Tuning a minibinder against a thioesterase from Caenimonas koreensis

Target sequence: MDLELSVTPPVTRRFLAGWADMDWNSHMANTAYLNKAVDARVLALADKGFPTDEFLRLRLGVVVMKDEIEYKREIKWMEEFDINFSLAGLAPDGSRFKVRNEVFRATGELAACITTTGGFLDLDARKLVAPPPAVLAAYRSLPRTEDYGDLPSSVKARND

Starting binder, 72 residues: SMEEIVEIYLKQFIEKAKKEGFSEEEAKKIFKENEDALRDILEEYEDEDEDLLDFESEDFFELLIYLLKEEQ

Predicted structure:
């Protein structure tokens, strides 16, 4: 057996806490944690073949339904930090996802934990949809959190 | 009530759309066309016992602005 197939490698990215990220006391503003987590997700999905313009070509909008943020430690101006990206839940059809971004100081300490629930809007039909199979596969390829759980579909049943 | 919450989000979106250069009429039209999706999202909030005003509406509004820009 190929042991590499039994372990999903972490998805992580290093950022710099720049001037625009700071509040007046030279620590990263609470809003900056979420903004950097979004950047980490966008960049990771782009690496998987789904940059923002590919989502738009597919006529698929990502809709964030809920953000839950826990702040634990400050990050200082010009400090490097890492943000991971993991799957905490997914509907079988992929129409509802829950993802997690943990923000780590360069020293390894957890600075924030962000859990985001979302789904997909069909930009032409103007309704929540299951994503195309390739997009679903991209989400399924993420490492899973230890508290991973299946989610119900966000697609209303119309069959009959 | 759901109707009151939807009206709050409509008013918020109209202000955003005006800042982007769209008329109130254009904002109302695109919002109405996507209102069913918004209501579906908010119903999931109710099903999960969440406050409907805590919905993270800015991403949804940005999608509506994108659609308005496409129609120009």
């Amino acid at each position: 057996m190929d042991l590499e197939l039994s372990v999903t490698p972490p998805v992580t990215r290093r950022f710099l806490a720049g001037w625009a990220d700071m509040d007046w006391n030279s620590h990263m503003a609470n809003t900056a944690y979420l903004n950097k987590a979004v950047d980490a997700r966008v960049l990771a999905l782009a690496d998987k073949g789904f940059p923002t313009d590919e989502f738009l070509r597919l006529r698929l909008g990502v809709v964030v339904m809920k953000d839950e943020i826990e702040y634990k430690r400050e990050i200082k101006w010009m400090e490097e930090f890492d943000i991971n990206f993991s799957l905490a839940g997914l509907a079988p059809d992929g129409s509802r996802f829950k993802v997690r971004n943990e923000v780590f100081r360069a020293t390894g300490e957890l600075a924030a934990c962000i859990t985001t629930t979302g789904g997909f809007l069909d930009l032409d039909a103007r309704k929540l949809v299951a994503p195309p199979p390739a997009v679903l596969a991209a989400y399924r390829s993420l490492p899973r959190t230890e508290d991973y759980g299946d989610l119900p579909s966000s697609v209303k049943a119309r069959n009959d | 009530s759901m109707e009151e919450i939807v009206e709050i989000y409509l008013k918020q979106f109209i202000e955003k759309a005006k800042k982007e250069g769209f008329s109130e009429e254009e904002a109302k039209k695109i919002f109405k066309e996507n209102e069913d999706a918004l209501r579906d999202i908010l119903e999931e909030y109710e099903d999960e016992d969440e406050d409907l005003l805590d919905f993270e509406s800015e991403d949804f509004f940005e999608l509506l602005i994108y659609l308005l820009k496409e129609e120009q």

The site centered on a target strand running from Gly61 to Asp67, with Val63, Val64 and Met65 in its middle. Around it lay the target's Leu56, Leu121, Leu123 and Leu128, and the basic side chains of Arg59, Arg96, Arg126 and Lys156. The binder met this surface with its second and third helices and the loop between them.

All structures here came from a model, and all outcomes were predicted by scoring those structures, not measured. Each round was compared with the baseline, the best design up to that point.

Round 1 tried E43Q+E56L, which was far inferior by the score. The binder's Glu43 had formed a salt bridge with the target's Lys156, while its Glu56 lay against target Val64, Lys66 and the like-charged Asp67. The variant could not be placed reliably, leaving the cause unclear.

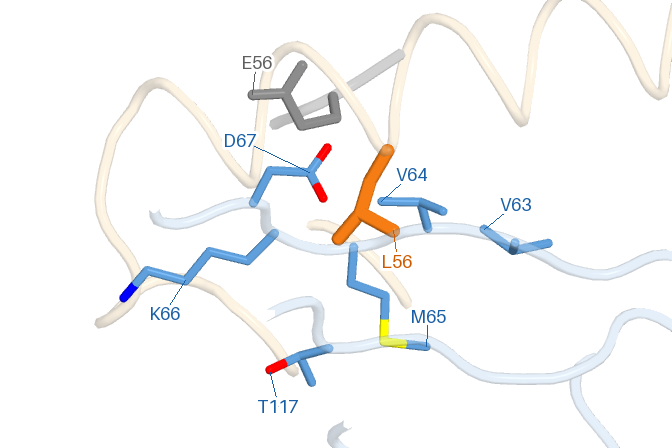
E56L overlaid on the earlier pose near target Val64 to Asp67, with the old side chain gray, the new one orange and target residues blue. In every panel, a dashed line is a polar contact in that particular model; the text follows the consensus of the predictions, so the two can differ.

In round 2, I41L+E50D+L67R also scored far below the starting design. On the binder, Ile41 had touched target Met65 and Leu128, Glu50 had paired with target Lys66, and Leu67 had rested on target Leu123 and Arg126. With three anchors altered and no dependable pose, no single substitution could be blamed.

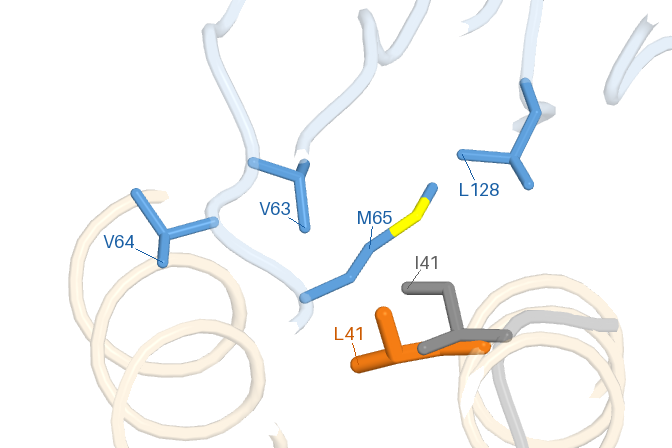
I41L overlaid on the earlier pose, beside target Val63, Met65 and Leu128.

Round 3 brought Q12E+E56P+L63I, a far superior design by the score, and it became the baseline. The binder's Pro56 settled against target Met65 and Lys66, removing an acid from beside target Asp67 and perhaps stiffening the loop. Binder Ile63 kept the leucine's contact with target Gly61 but not with Leu121, and position 12 had no lasting contact either way. Relief of charge repulsion was a plausible contributor, though the substitutions were not separated.

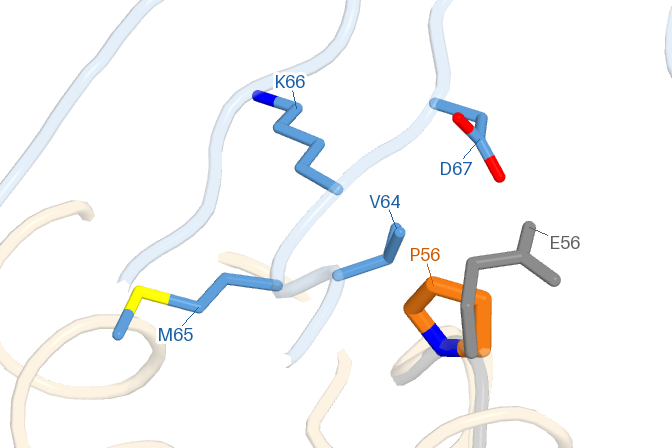
E56P beside target Val64, Met65, Lys66 and Asp67.

N34S, in round 4, was inferior by the score. The binder's Asn34 had leaned on the target's Arg126, which the shorter serine hardly reached. Losing that contact may have outweighed the ones that returned elsewhere, to target Leu128 and Ser154.

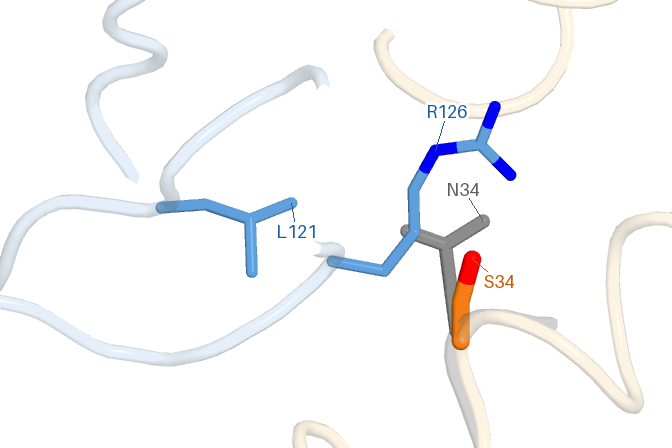
N34S near target Leu121 and Arg126.

Round 5 combined D36Q+I41E+E70D and fell far short of the baseline, with no trustworthy pose. The binder's Asp36 had made no stable contact, but its Ile41 had sat on target Met65 and its Glu70 had paired with target Arg59. A charge against methionine or a shortened salt-bridge partner could each have been costly.

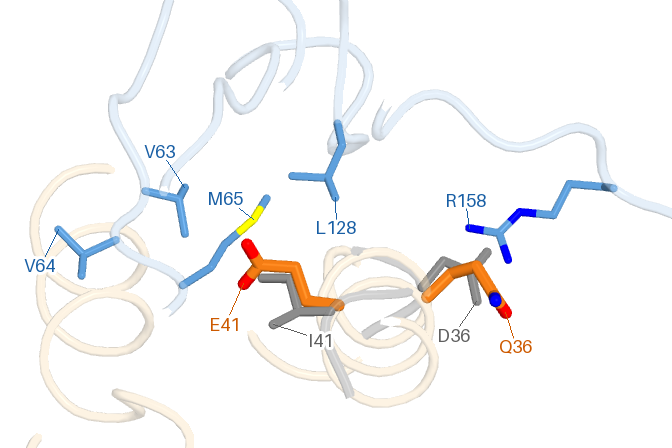
I41E and D36Q overlaid on the earlier pose, with target Val63, Met65, Leu128 and Arg158.

The score rated round 6, I41W+E50F+E70L, far inferior too. It put a bulky ring where the binder's Ile41 had met target Met65, and removed the acids paired with target Lys66 and Arg59. The model found no convincing placement, so crowding and lost charge pairing remained only possibilities.

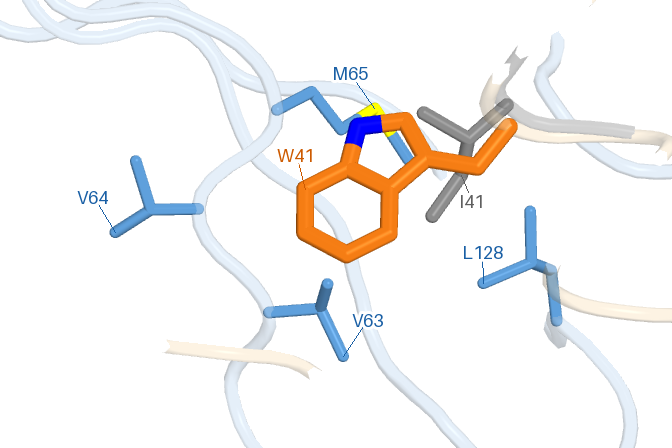
I41W overlaid on the earlier pose, beside target Val63, Met65 and Leu128.

With I30M+E44I, round 7 proved superior by the score, and both substitutions were carried forward. Binder position 30 only grazed target Arg126, before and after. The binder's Ile44 gave up the glutamate's salt bridge to target Arg96 but still lay against it, and also reached target Met65. Meanwhile, binder Glu48 paired with Arg96 and binder Tyr45 packed against Met65. Better nonpolar cover for the methionine was a likely explanation, although E44I was not tested alone.

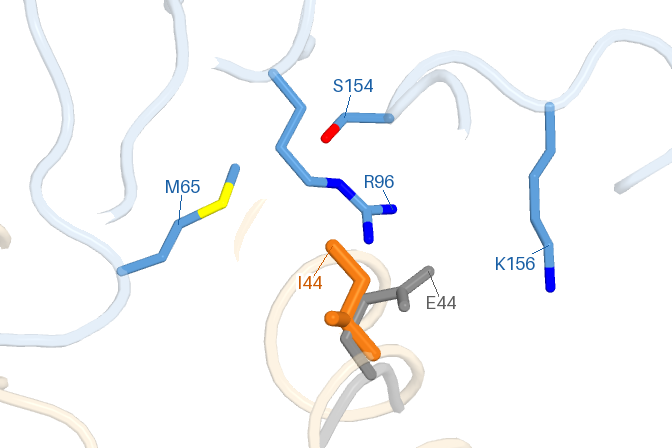
E44I among target Met65, Arg96, Ser154 and Lys156.

Round 8, E43K, scored about level with the baseline and was not kept. The binder's Glu43 had only brushed target Lys156 in this baseline, and the lysine made no persistent contact. That tolerance of a charge reversal suggested a peripheral position.

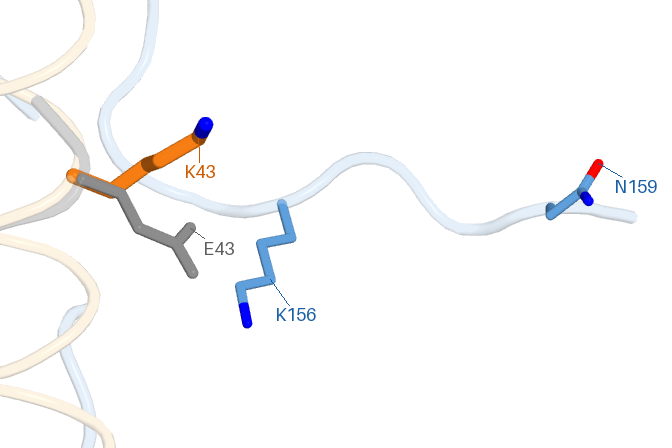
E43K near target Lys156 and Asn159.

A37D+E50P+D59K made round 9 far inferior by the score. The binder's Ala37 had touched target Leu128, its Glu50 had paired with target Lys66, and its Asp59 had sat near target Asp67. Lysine might have complemented that acid, but the variant also put a charge at a nonpolar contact and removed a salt bridge. No credible pose emerged to separate these effects.

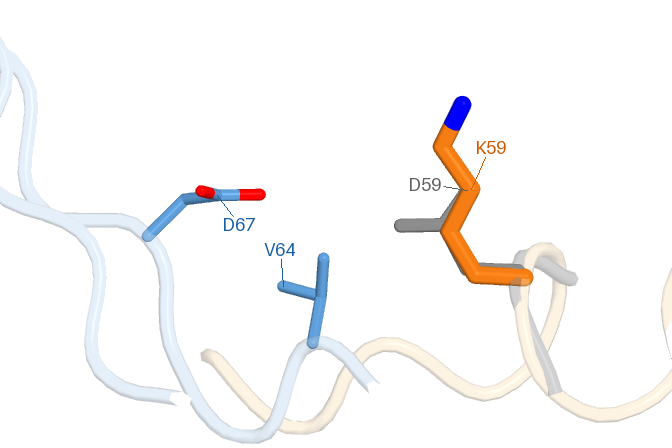
D59K overlaid on the earlier pose, near target Val64 and Asp67.

Round 10 tested E50V alone, and it scored below the baseline. The binder's Glu50 had formed a salt bridge with target Lys66, whereas the short, uncharged valine scarcely touched it. This pointed to a real contribution from the charge pair.

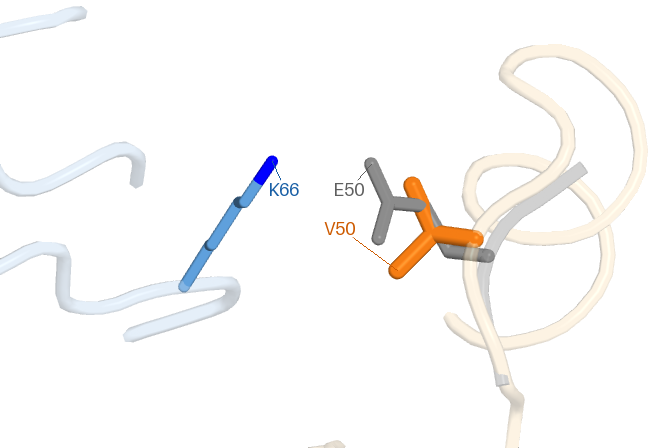
E50V beside target Lys66.

In round 11, P56Q+D59K came out far inferior by the score and could not be positioned with confidence. The binder's Pro56 had rested on target Val64 and Met65, and its Asp59 had been close to target Asp67. Glutamine may have loosened the loop, or lysine may have been too long beside the strand.

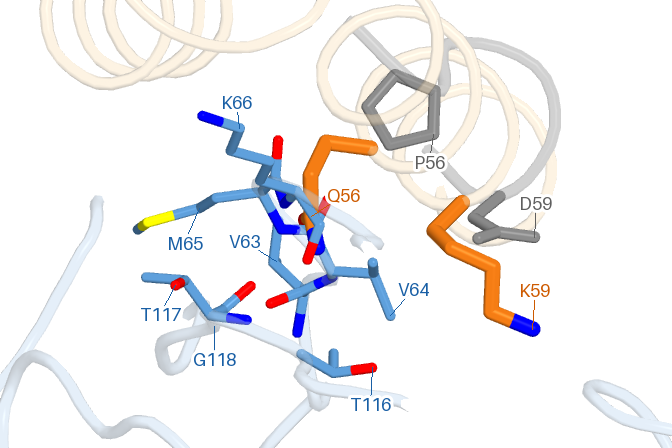
P56Q and D59K overlaid on the earlier pose, along target Val63 to Lys66 and Thr116 to Gly118.

P56M+L67M, round 12, likewise scored far lower. Flexible methionines replaced the binder's proline on target Val64 and Met65 and its leucine on target Leu123 and Arg126. The pose was uncertain, but keeping both positions nonpolar was apparently not enough.

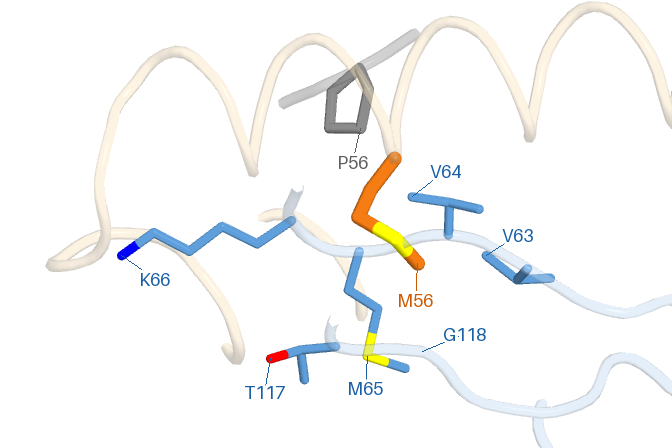
P56M overlaid on the earlier pose, near target Val63 to Lys66, Thr117 and Gly118.

Round 13 isolated L67R, which was far inferior by the score. The binder's Leu67 had nestled against target Leu123 and Arg126, with target Arg59 nearby. The variant had no reliable pose, but an arginine there would be expected to spoil nonpolar packing and repel its basic neighbors. This substitution may have sufficed to sink round 2.

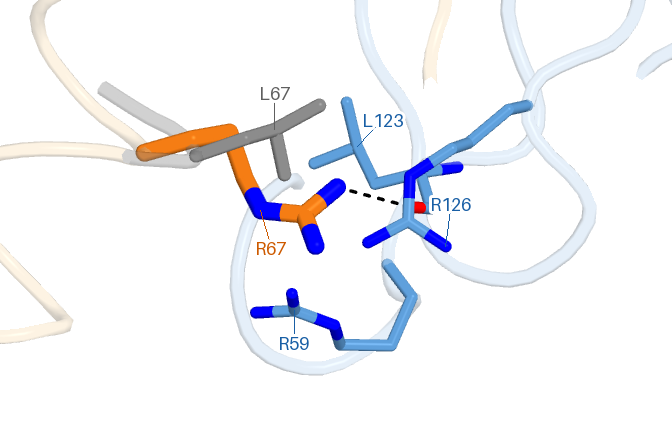
L67R with target Arg59, Leu123 and Arg126.

For round 14, N34P+E50L+I63V, the score was again far inferior. Binder Pro34 still touched target Arg126, though proline tends to disrupt a helix. Binder Leu50 lost the salt bridge to target Lys66. At binder position 63, isoleucine had packed against the target's Val63, while the smaller valine only skimmed target Val62, Leu121 and Leu123. New contacts from binder Glu33 and Phe60 evidently did not compensate.

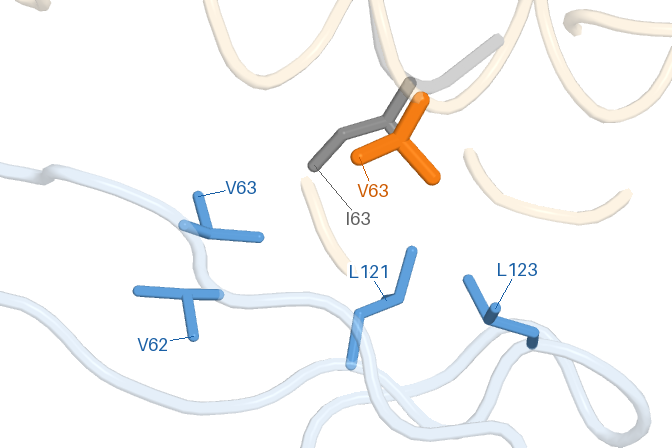
I63V near target Val62, Val63, Leu121 and Leu123.

Round 15, D59S, was superior by the score and became the baseline. The binder's Asp59 had sat near the like-charged target Asp67. Serine instead packed against target Val64 and hydrogen-bonded to its backbone, while binder Ile63 regained contact with target Gly61. A small, neutral hydroxyl seemed to suit the strand, removing repulsion while pairing with the main chain.

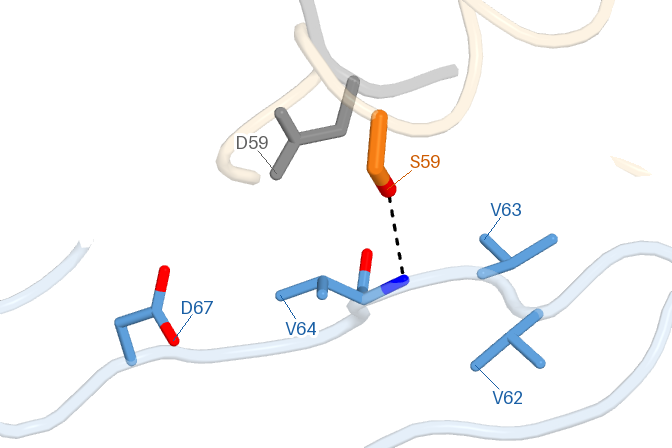
D59S beside target Val62, Val63, Val64 and Asp67.

Round 16 tried I44F+P56N+S59D and was far inferior by the score. Binder Phe44 kept contact with target Arg96 but lost Met65. Binder Asn56 traded the proline's packing on target Met65 and Lys66 for a backbone hydrogen bond to Met65. Binder Asp59 still touched target Val64 but lacked the serine's hydrogen bond. Undoing D59S probably explained part of the drop, and thinner packing around Met65 may have added to it.

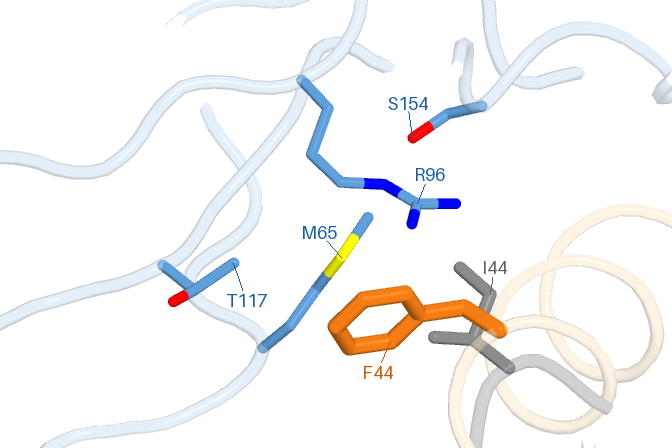
I44F with target Met65, Arg96, Thr117 and Ser154.

The best design overall came from round 15 and carried Q12E+I30M+E44I+E56P+D59S+L63I. It was far superior to the start by the score, with a confidently predicted interface.

Final sequence: SMEEIVEIYLKEFIEKAKKEGFSEEEAKKMFKENEDALRDILEIYEDEDEDLLDFPSESFFEILIYLLKEEQ

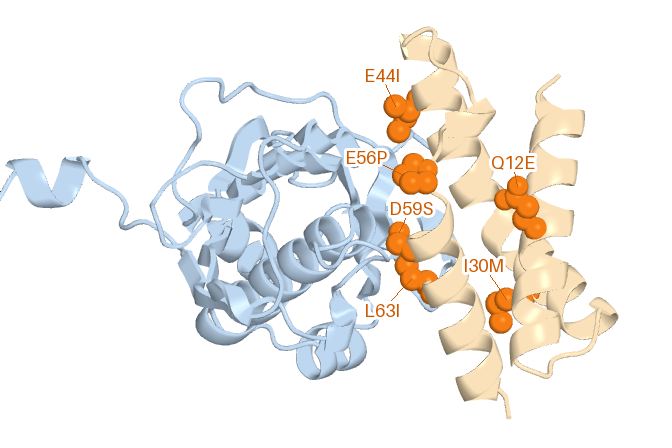
The final complex, with the target pale blue, the binder pale orange and side chains that differ from the start as orange spheres.

The predictions favored a binder that surrounded the target's Met65 with nonpolar side chains: Ile41, Ile44, Tyr45, Phe55 and Pro56. They also favored hydrogen bonds to the target strand's backbone, from binder Tyr45 to Met65 and from a small, neutral Ser59 to Val64. Along the binder's third helix, Phe60, Ile63, Tyr66 and Leu67 covered target Val63, Gly61, Leu56 and Arg126, respectively.

Around the rim, the favored design met basic target residues with acids. The binder's Glu50, paired with Lys66, had the clearest support, while its Glu33, Glu48, Asp40 and Glu70 paired with Arg126, Arg96, Lys156 and Arg59. Binder Asn34 was preferred over serine beside Arg126, and position 43 tolerated either charge.

The predictions argued against acids near the target's Asp67, arginine at binder position 67 and removing the charge of binder Glu50. Every variant that replaced binder Ile41 or Pro56 also scored far lower, though always alongside other substitutions, so keeping both would be the cautious choice.